Client: The site is a mostly helical surface where greasy side chains lie among amides and charges. How does an antibody cover the one kind without burying the other unpaired? The target is a chemoreceptor zinc-binding domain-containing protein from Methylococcaceae, possibly just one domain of it.

Its sequence: MISFSNYMVQHVLYINGIQKCLKQHTEFNHKKPTECAFGKMFYADIKPKLDAFPKNKQDVIHELEQTHTAFHNAALRISHDNPDIEAAKQDAWLYSSKLINLLNGLEKM

The starting antibody Fv: VH: QVQLVQSGAEVKKPGASVKVSCKGSGYNFTYYFIHWVRQAPGQRLEWIGEIQAKLNLKYYNQKFKGRVTLTVDISASTAYMELSSLRSEDTAVYYCARGSLVGLLPAGLSVWGQGTLVTVSS VL: DVVMTQSPLSLPVTPGEPASISCRSSQSNLLSDLLNNLNWYLQKPGQSPQLLIYGVSDRASGVPDRFSGSGSGTDFTLKISRVEAEDVGVYYCMQNLFGSATFGQGTKVEIK

Consultant: The structures here are modeled, so read every effect on binding as a prediction, not a measurement. Numbering is sequential along each chain.

At the start, heavy-chain CDR-H1 and CDR-H2 follow the target helix from Q90 to N101. CDR-H3 sets heavy-chain L104 among target I15, I18, I78 and K89, while light-chain leucines cover target M8, V9 and V12. This design is the current lead until a variant outranks it.

Client: What happens with heavy-chain Y59→M and light-chain L34→D?

Consultant: Computed binding goes down. Heavy-chain M59 meets target N101, as the tyrosine does. Light-chain L34, however, lies against target V9 and V12 and makes a backbone hydrogen bond to N16, whereas aspartate only grazes N16. Light-chain L30 also loses target V9, and light-chain F98 loses W93. A charge beside the valines is the likely problem, though neither mutation is tested alone.

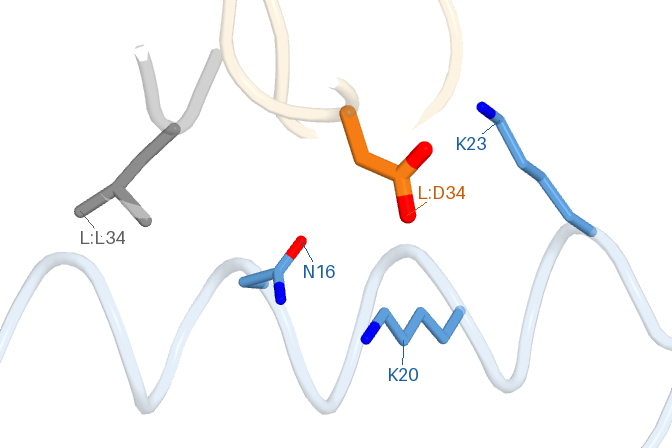
Light-chain L34→D near target N16, K20 and K23, with the old binder laid onto the new pose; the old side chain is gray, the new one orange and target residues blue. In every panel, a dashed line is a polar contact in that particular model; the text counts only contacts that most of the models share.

Client: And heavy-chain Y31→W with heavy-chain G103→P?

Consultant: This variant is far less likely to bind, by the model. In the current lead, Y31 rests on target Q90, and G103 brushes target Q19, L22 and K89. The variant cannot be placed reliably, so its contacts are unknown. Proline may distort CDR-H3, or tryptophan may be too bulky.

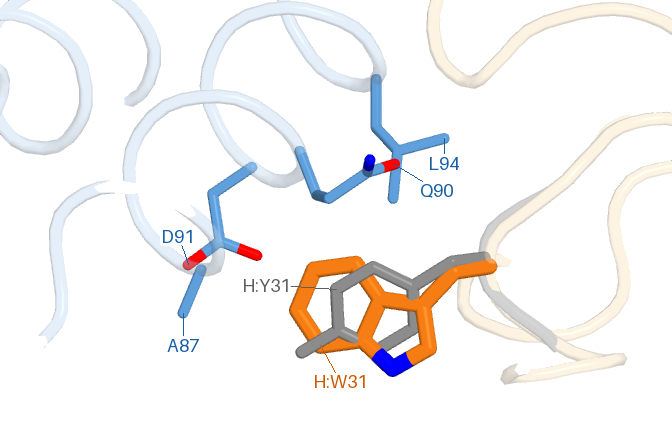
Heavy-chain Y31→W laid onto the earlier design's pose, near target A87, Q90, D91 and L94.

Client: What about heavy-chain L104→K with light-chain L31→D?

Consultant: It ranks far lower. The original leucines cover hydrophobic surface: target I15, I18 and I78 for the heavy-chain one, M8 and V12 for the light-chain one. No dependable arrangement emerges for the variant. Burying unpaired charges there would plausibly be costly, but either mutation could be responsible.

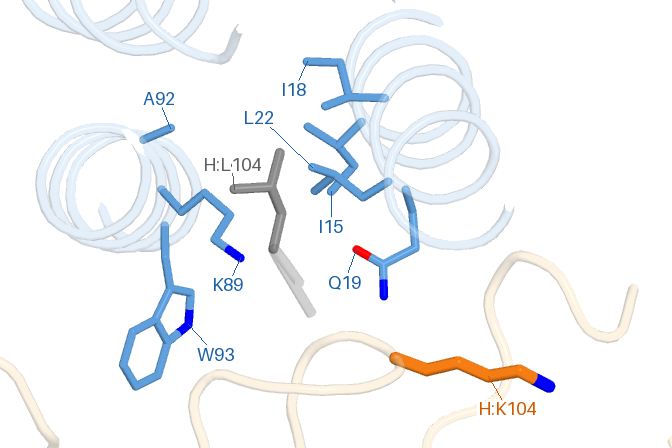
Heavy-chain L104→K laid onto the earlier design's pose, among target I15, I18, K89, A92 and W93.

Client: How does heavy-chain L101→F fare?

Consultant: It is predicted to be harmful. Phenylalanine keeps leucine's contact with target W93, but heavy-chain V102 and L104 lose their backbone hydrogen bonds to target Q19, and L104 leaves target I78. The larger ring seems to displace the loop, and a new hydrogen bond from heavy-chain Y59 to target N101 does not compensate.

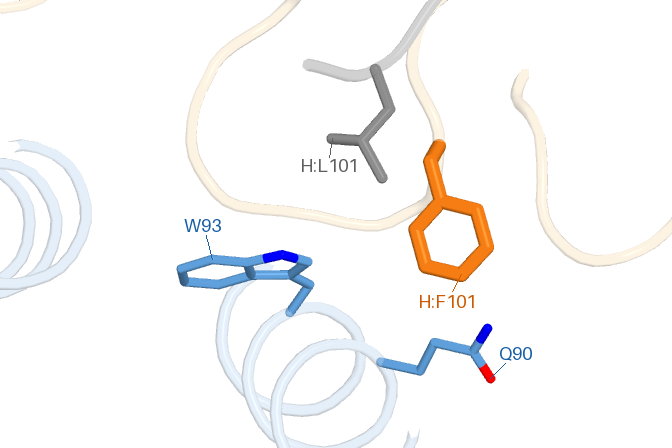
Heavy-chain L101→F beside target Q90 and W93, with the old binder laid onto the new pose.

Client: And heavy-chain L105→H together with light-chain L34→D?

Consultant: Computed binding drops sharply, and the complex is too uncertain to read. Heavy-chain L105 normally touches target I15 and Q19, so both mutations take a leucine off partly hydrophobic surface. Both variants carrying light-chain D34 rank lower, which casts suspicion on it without clearing the histidine.

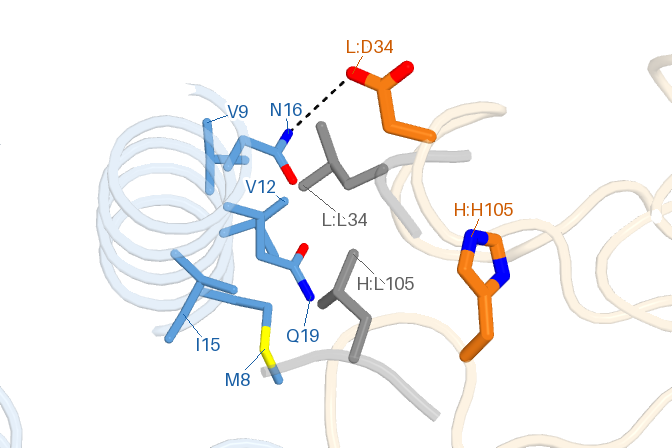
Light-chain L34→D and heavy-chain L105→H with target V9, V12, I15, N16 and Q19.

Client: What does heavy-chain Q52→F do?

Consultant: The variant is expected to be a weaker binder. Glutamine and phenylalanine both sit against target L94, so the contacts do not explain the loss.

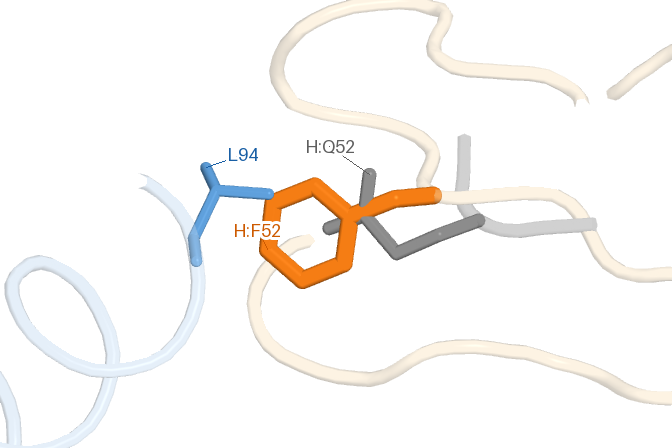
Heavy-chain Q52→F beside target L94.

Client: And heavy-chain Y31→R?

Consultant: Computed binding goes up greatly, and this becomes the current lead. Tyrosine meets only target Q90, while arginine lies along A87, Q90 and D91 and forms a salt bridge with D91. Heavy-chain Y32 and L101 also settle against target Q90, and heavy-chain F33 against L94. Arginine probably suits this spot because its long chain can follow the helix and bring a positive charge to the carboxylate.

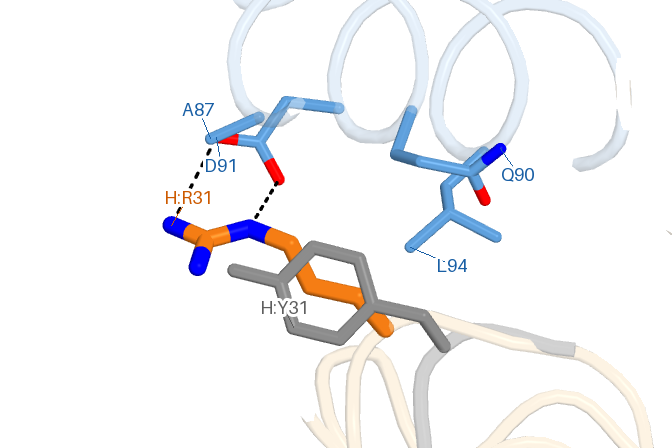
Heavy-chain Y31→R with target A87, Q90, D91 and L94.

Client: What about heavy-chain L105→Q with light-chain L30→F?

Consultant: It ranks about level with the current lead, so neither mutation is kept. Light-chain F30 holds on to target V9 and adds S5. Heavy-chain Q105 has a fainter contact with target Q19 than leucine has, and heavy-chain L104 loses target I78, A92 and W93. Gains and losses may cancel.

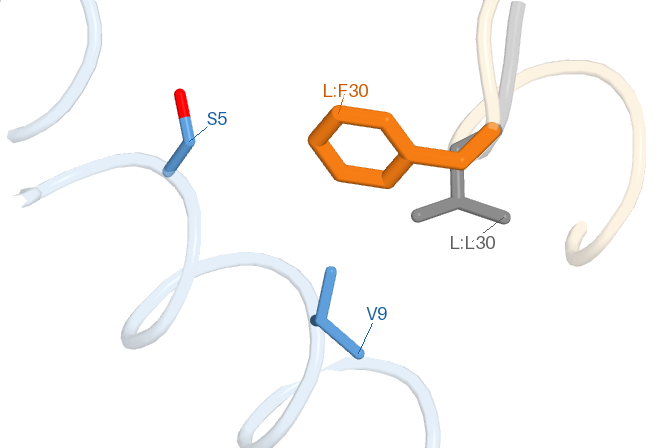
Light-chain L30→F beside target S5 and V9.

Client: And heavy-chain T30→A with heavy-chain K58→I?

Consultant: The pair is predicted to be harmless but no help, and is left behind. Neither position has a lasting contact with the target before or after, which probably explains it.

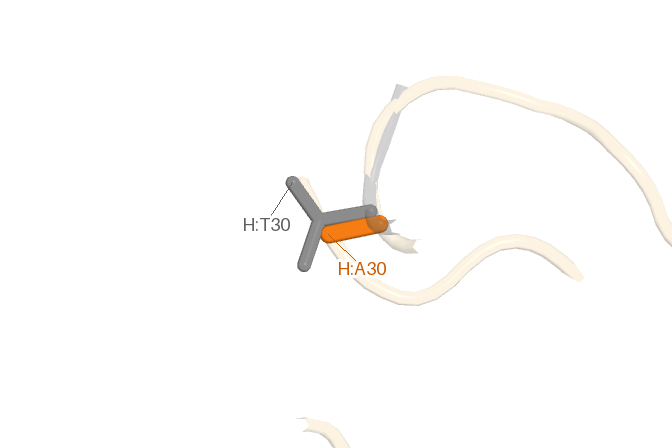
Heavy-chain T30→A, with no target residue close enough to draw.

Client: How about heavy-chain Q52→N with light-chain L30→I?

Consultant: This variant is more likely to bind, by the model, so both mutations join heavy-chain R31 in the current lead. Heavy-chain N52 still meets target L94, and light-chain I30 still meets V9. The shorter amide or the differently branched side chain may fit better, but the contacts show neither why nor which mutation matters.

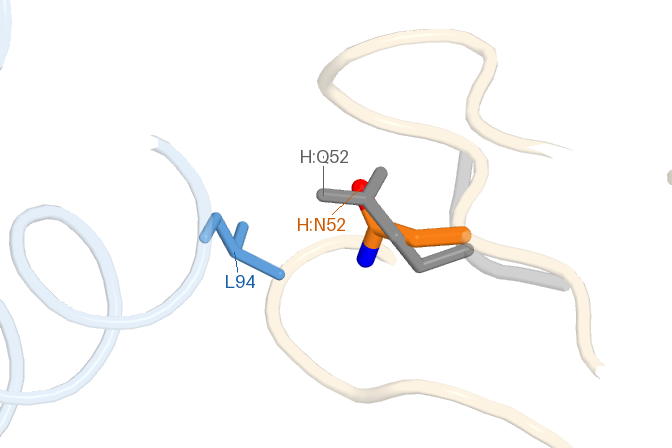
Heavy-chain Q52→N beside target L94.

Client: What comes of heavy-chain V102→S with heavy-chain L104→F?

Consultant: Computed binding holds about steady, and the current lead stays. Both positions keep their hydrogen bonds to target Q19, which use the backbone and so need no particular side chain. Phenylalanine occupies leucine's place among target I15, I18, I78, K89, A92 and W93, and heavy-chain L105 gains target I15. The pocket apparently accepts either hydrophobic shape.

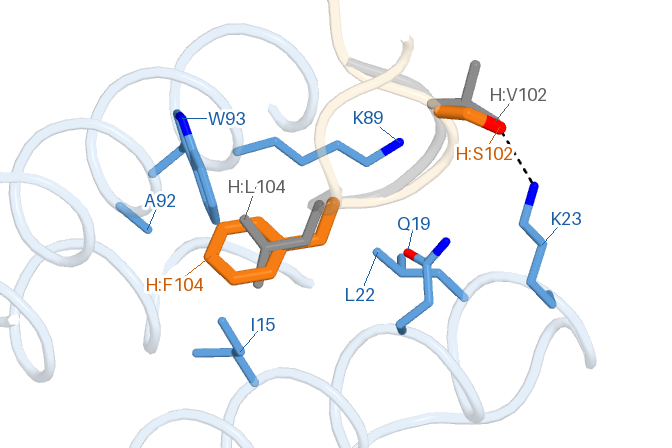
Heavy-chain L104→F and V102→S with target I15, Q19, K89, A92 and W93.

Client: And heavy-chain G103→F?

Consultant: The ranking hardly moves, so it is not carried forward. Where glycine only skims the surface, phenylalanine lies on target Q19, L22 and K23, and heavy-chain L105 gains a backbone hydrogen bond to Q19. Yet heavy-chain L104 loses target A92 and W93, perhaps offsetting those gains.

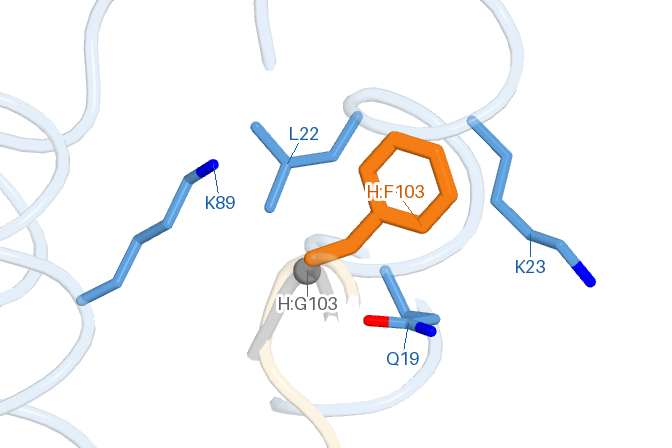
Heavy-chain G103→F near target Q19, L22, K23 and K89.

Client: What about heavy-chain L101→R with light-chain F98→W?

Consultant: Expect a much weaker binder. In the current lead, heavy-chain L101 contacts target K89, Q90 and W93, and light-chain F98 contacts target V12, W93, S97 and I100. The variant has no trustworthy placement. Arginine might be repelled by target K89, or tryptophan might crowd its neighbors.

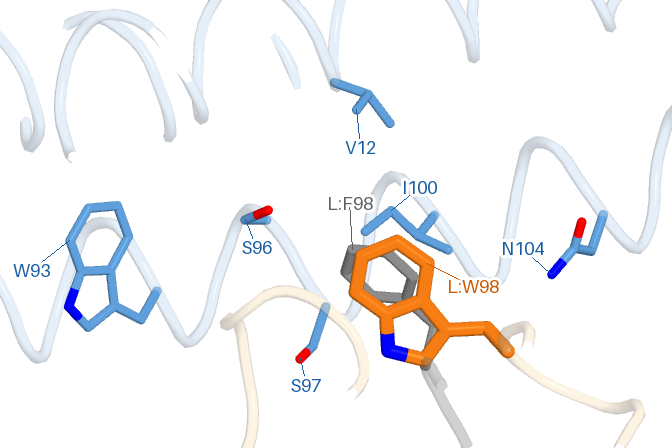
Light-chain F98→W among target V12, W93, S97 and I100.

Client: And heavy-chain L101→R with heavy-chain G103→Y?

Consultant: It ranks far lower, with no reliable picture of what replaces leucine's contact with target W93 or glycine's light touch on Q19. Since phenylalanine is tolerated at heavy-chain 103 and both R101 variants fall steeply, arginine is the likelier cause, though it is never tested alone.

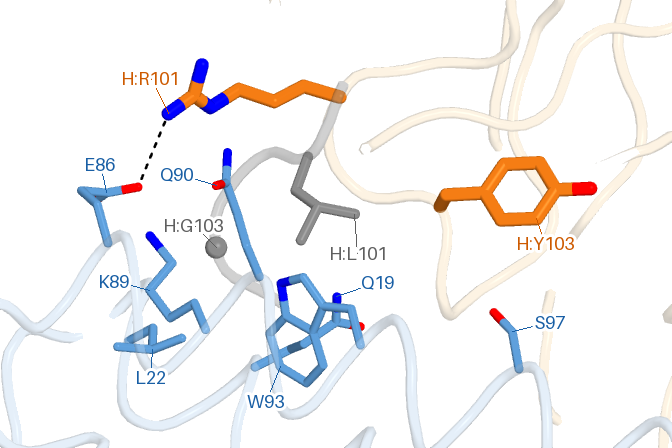
Heavy-chain L101→R and G103→Y with target Q19, L22, K89, Q90 and W93.

Client: Which design is best overall?

Consultant: The one with heavy-chain Y31→R, heavy-chain Q52→N and light-chain L30→I. It ranks far above the start, and its interface is modeled with confidence.

Its sequence: VH: QVQLVQSGAEVKKPGASVKVSCKGSGYNFTRYFIHWVRQAPGQRLEWIGEINAKLNLKYYNQKFKGRVTLTVDISASTAYMELSSLRSEDTAVYYCARGSLVGLLPAGLSVWGQGTLVTVSS VL: DVVMTQSPLSLPVTPGEPASISCRSSQSNILSDLLNNLNWYLQKPGQSPQLLIYGVSDRASGVPDRFSGSGSGTDFTLKISRVEAEDVGVYYCMQNLFGSATFGQGTKVEIK

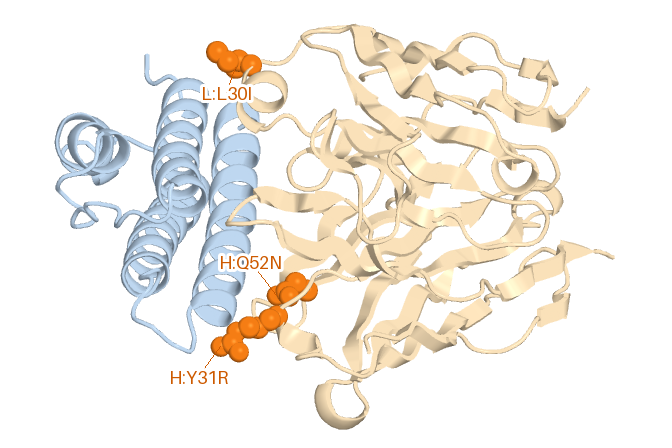
The whole final complex, with the target pale blue, the binder pale orange and side chains that differ from the start as orange spheres.

Client: So what does this target want from a binder?

Consultant: The predictions favor positive charge facing target D91, supplied by heavy-chain R31 and K54. That arginine gives the clearest gain, despite lying near target R77. Beside target L94, heavy-chain 52 does better with an amide than with phenylalanine.

Elsewhere they favor hydrophobic cover: leucine or phenylalanine at heavy-chain 104 in the pocket by target I15 and I18, heavy-chain L101 and light-chain F98 against target W93, and light-chain I30, L31, L34 and L35 over the patch around target V9 and V12. The CDR-H3 backbone should keep its hydrogen bonds to target Q19.

They disfavor extra bulk at heavy-chain 101. Less certainly, because those mutations come in pairs, they also disfavor charges replacing the interface leucines and proline at heavy-chain 103. Added contact brings no predicted gain in variants where heavy-chain L104 loses part of its pocket.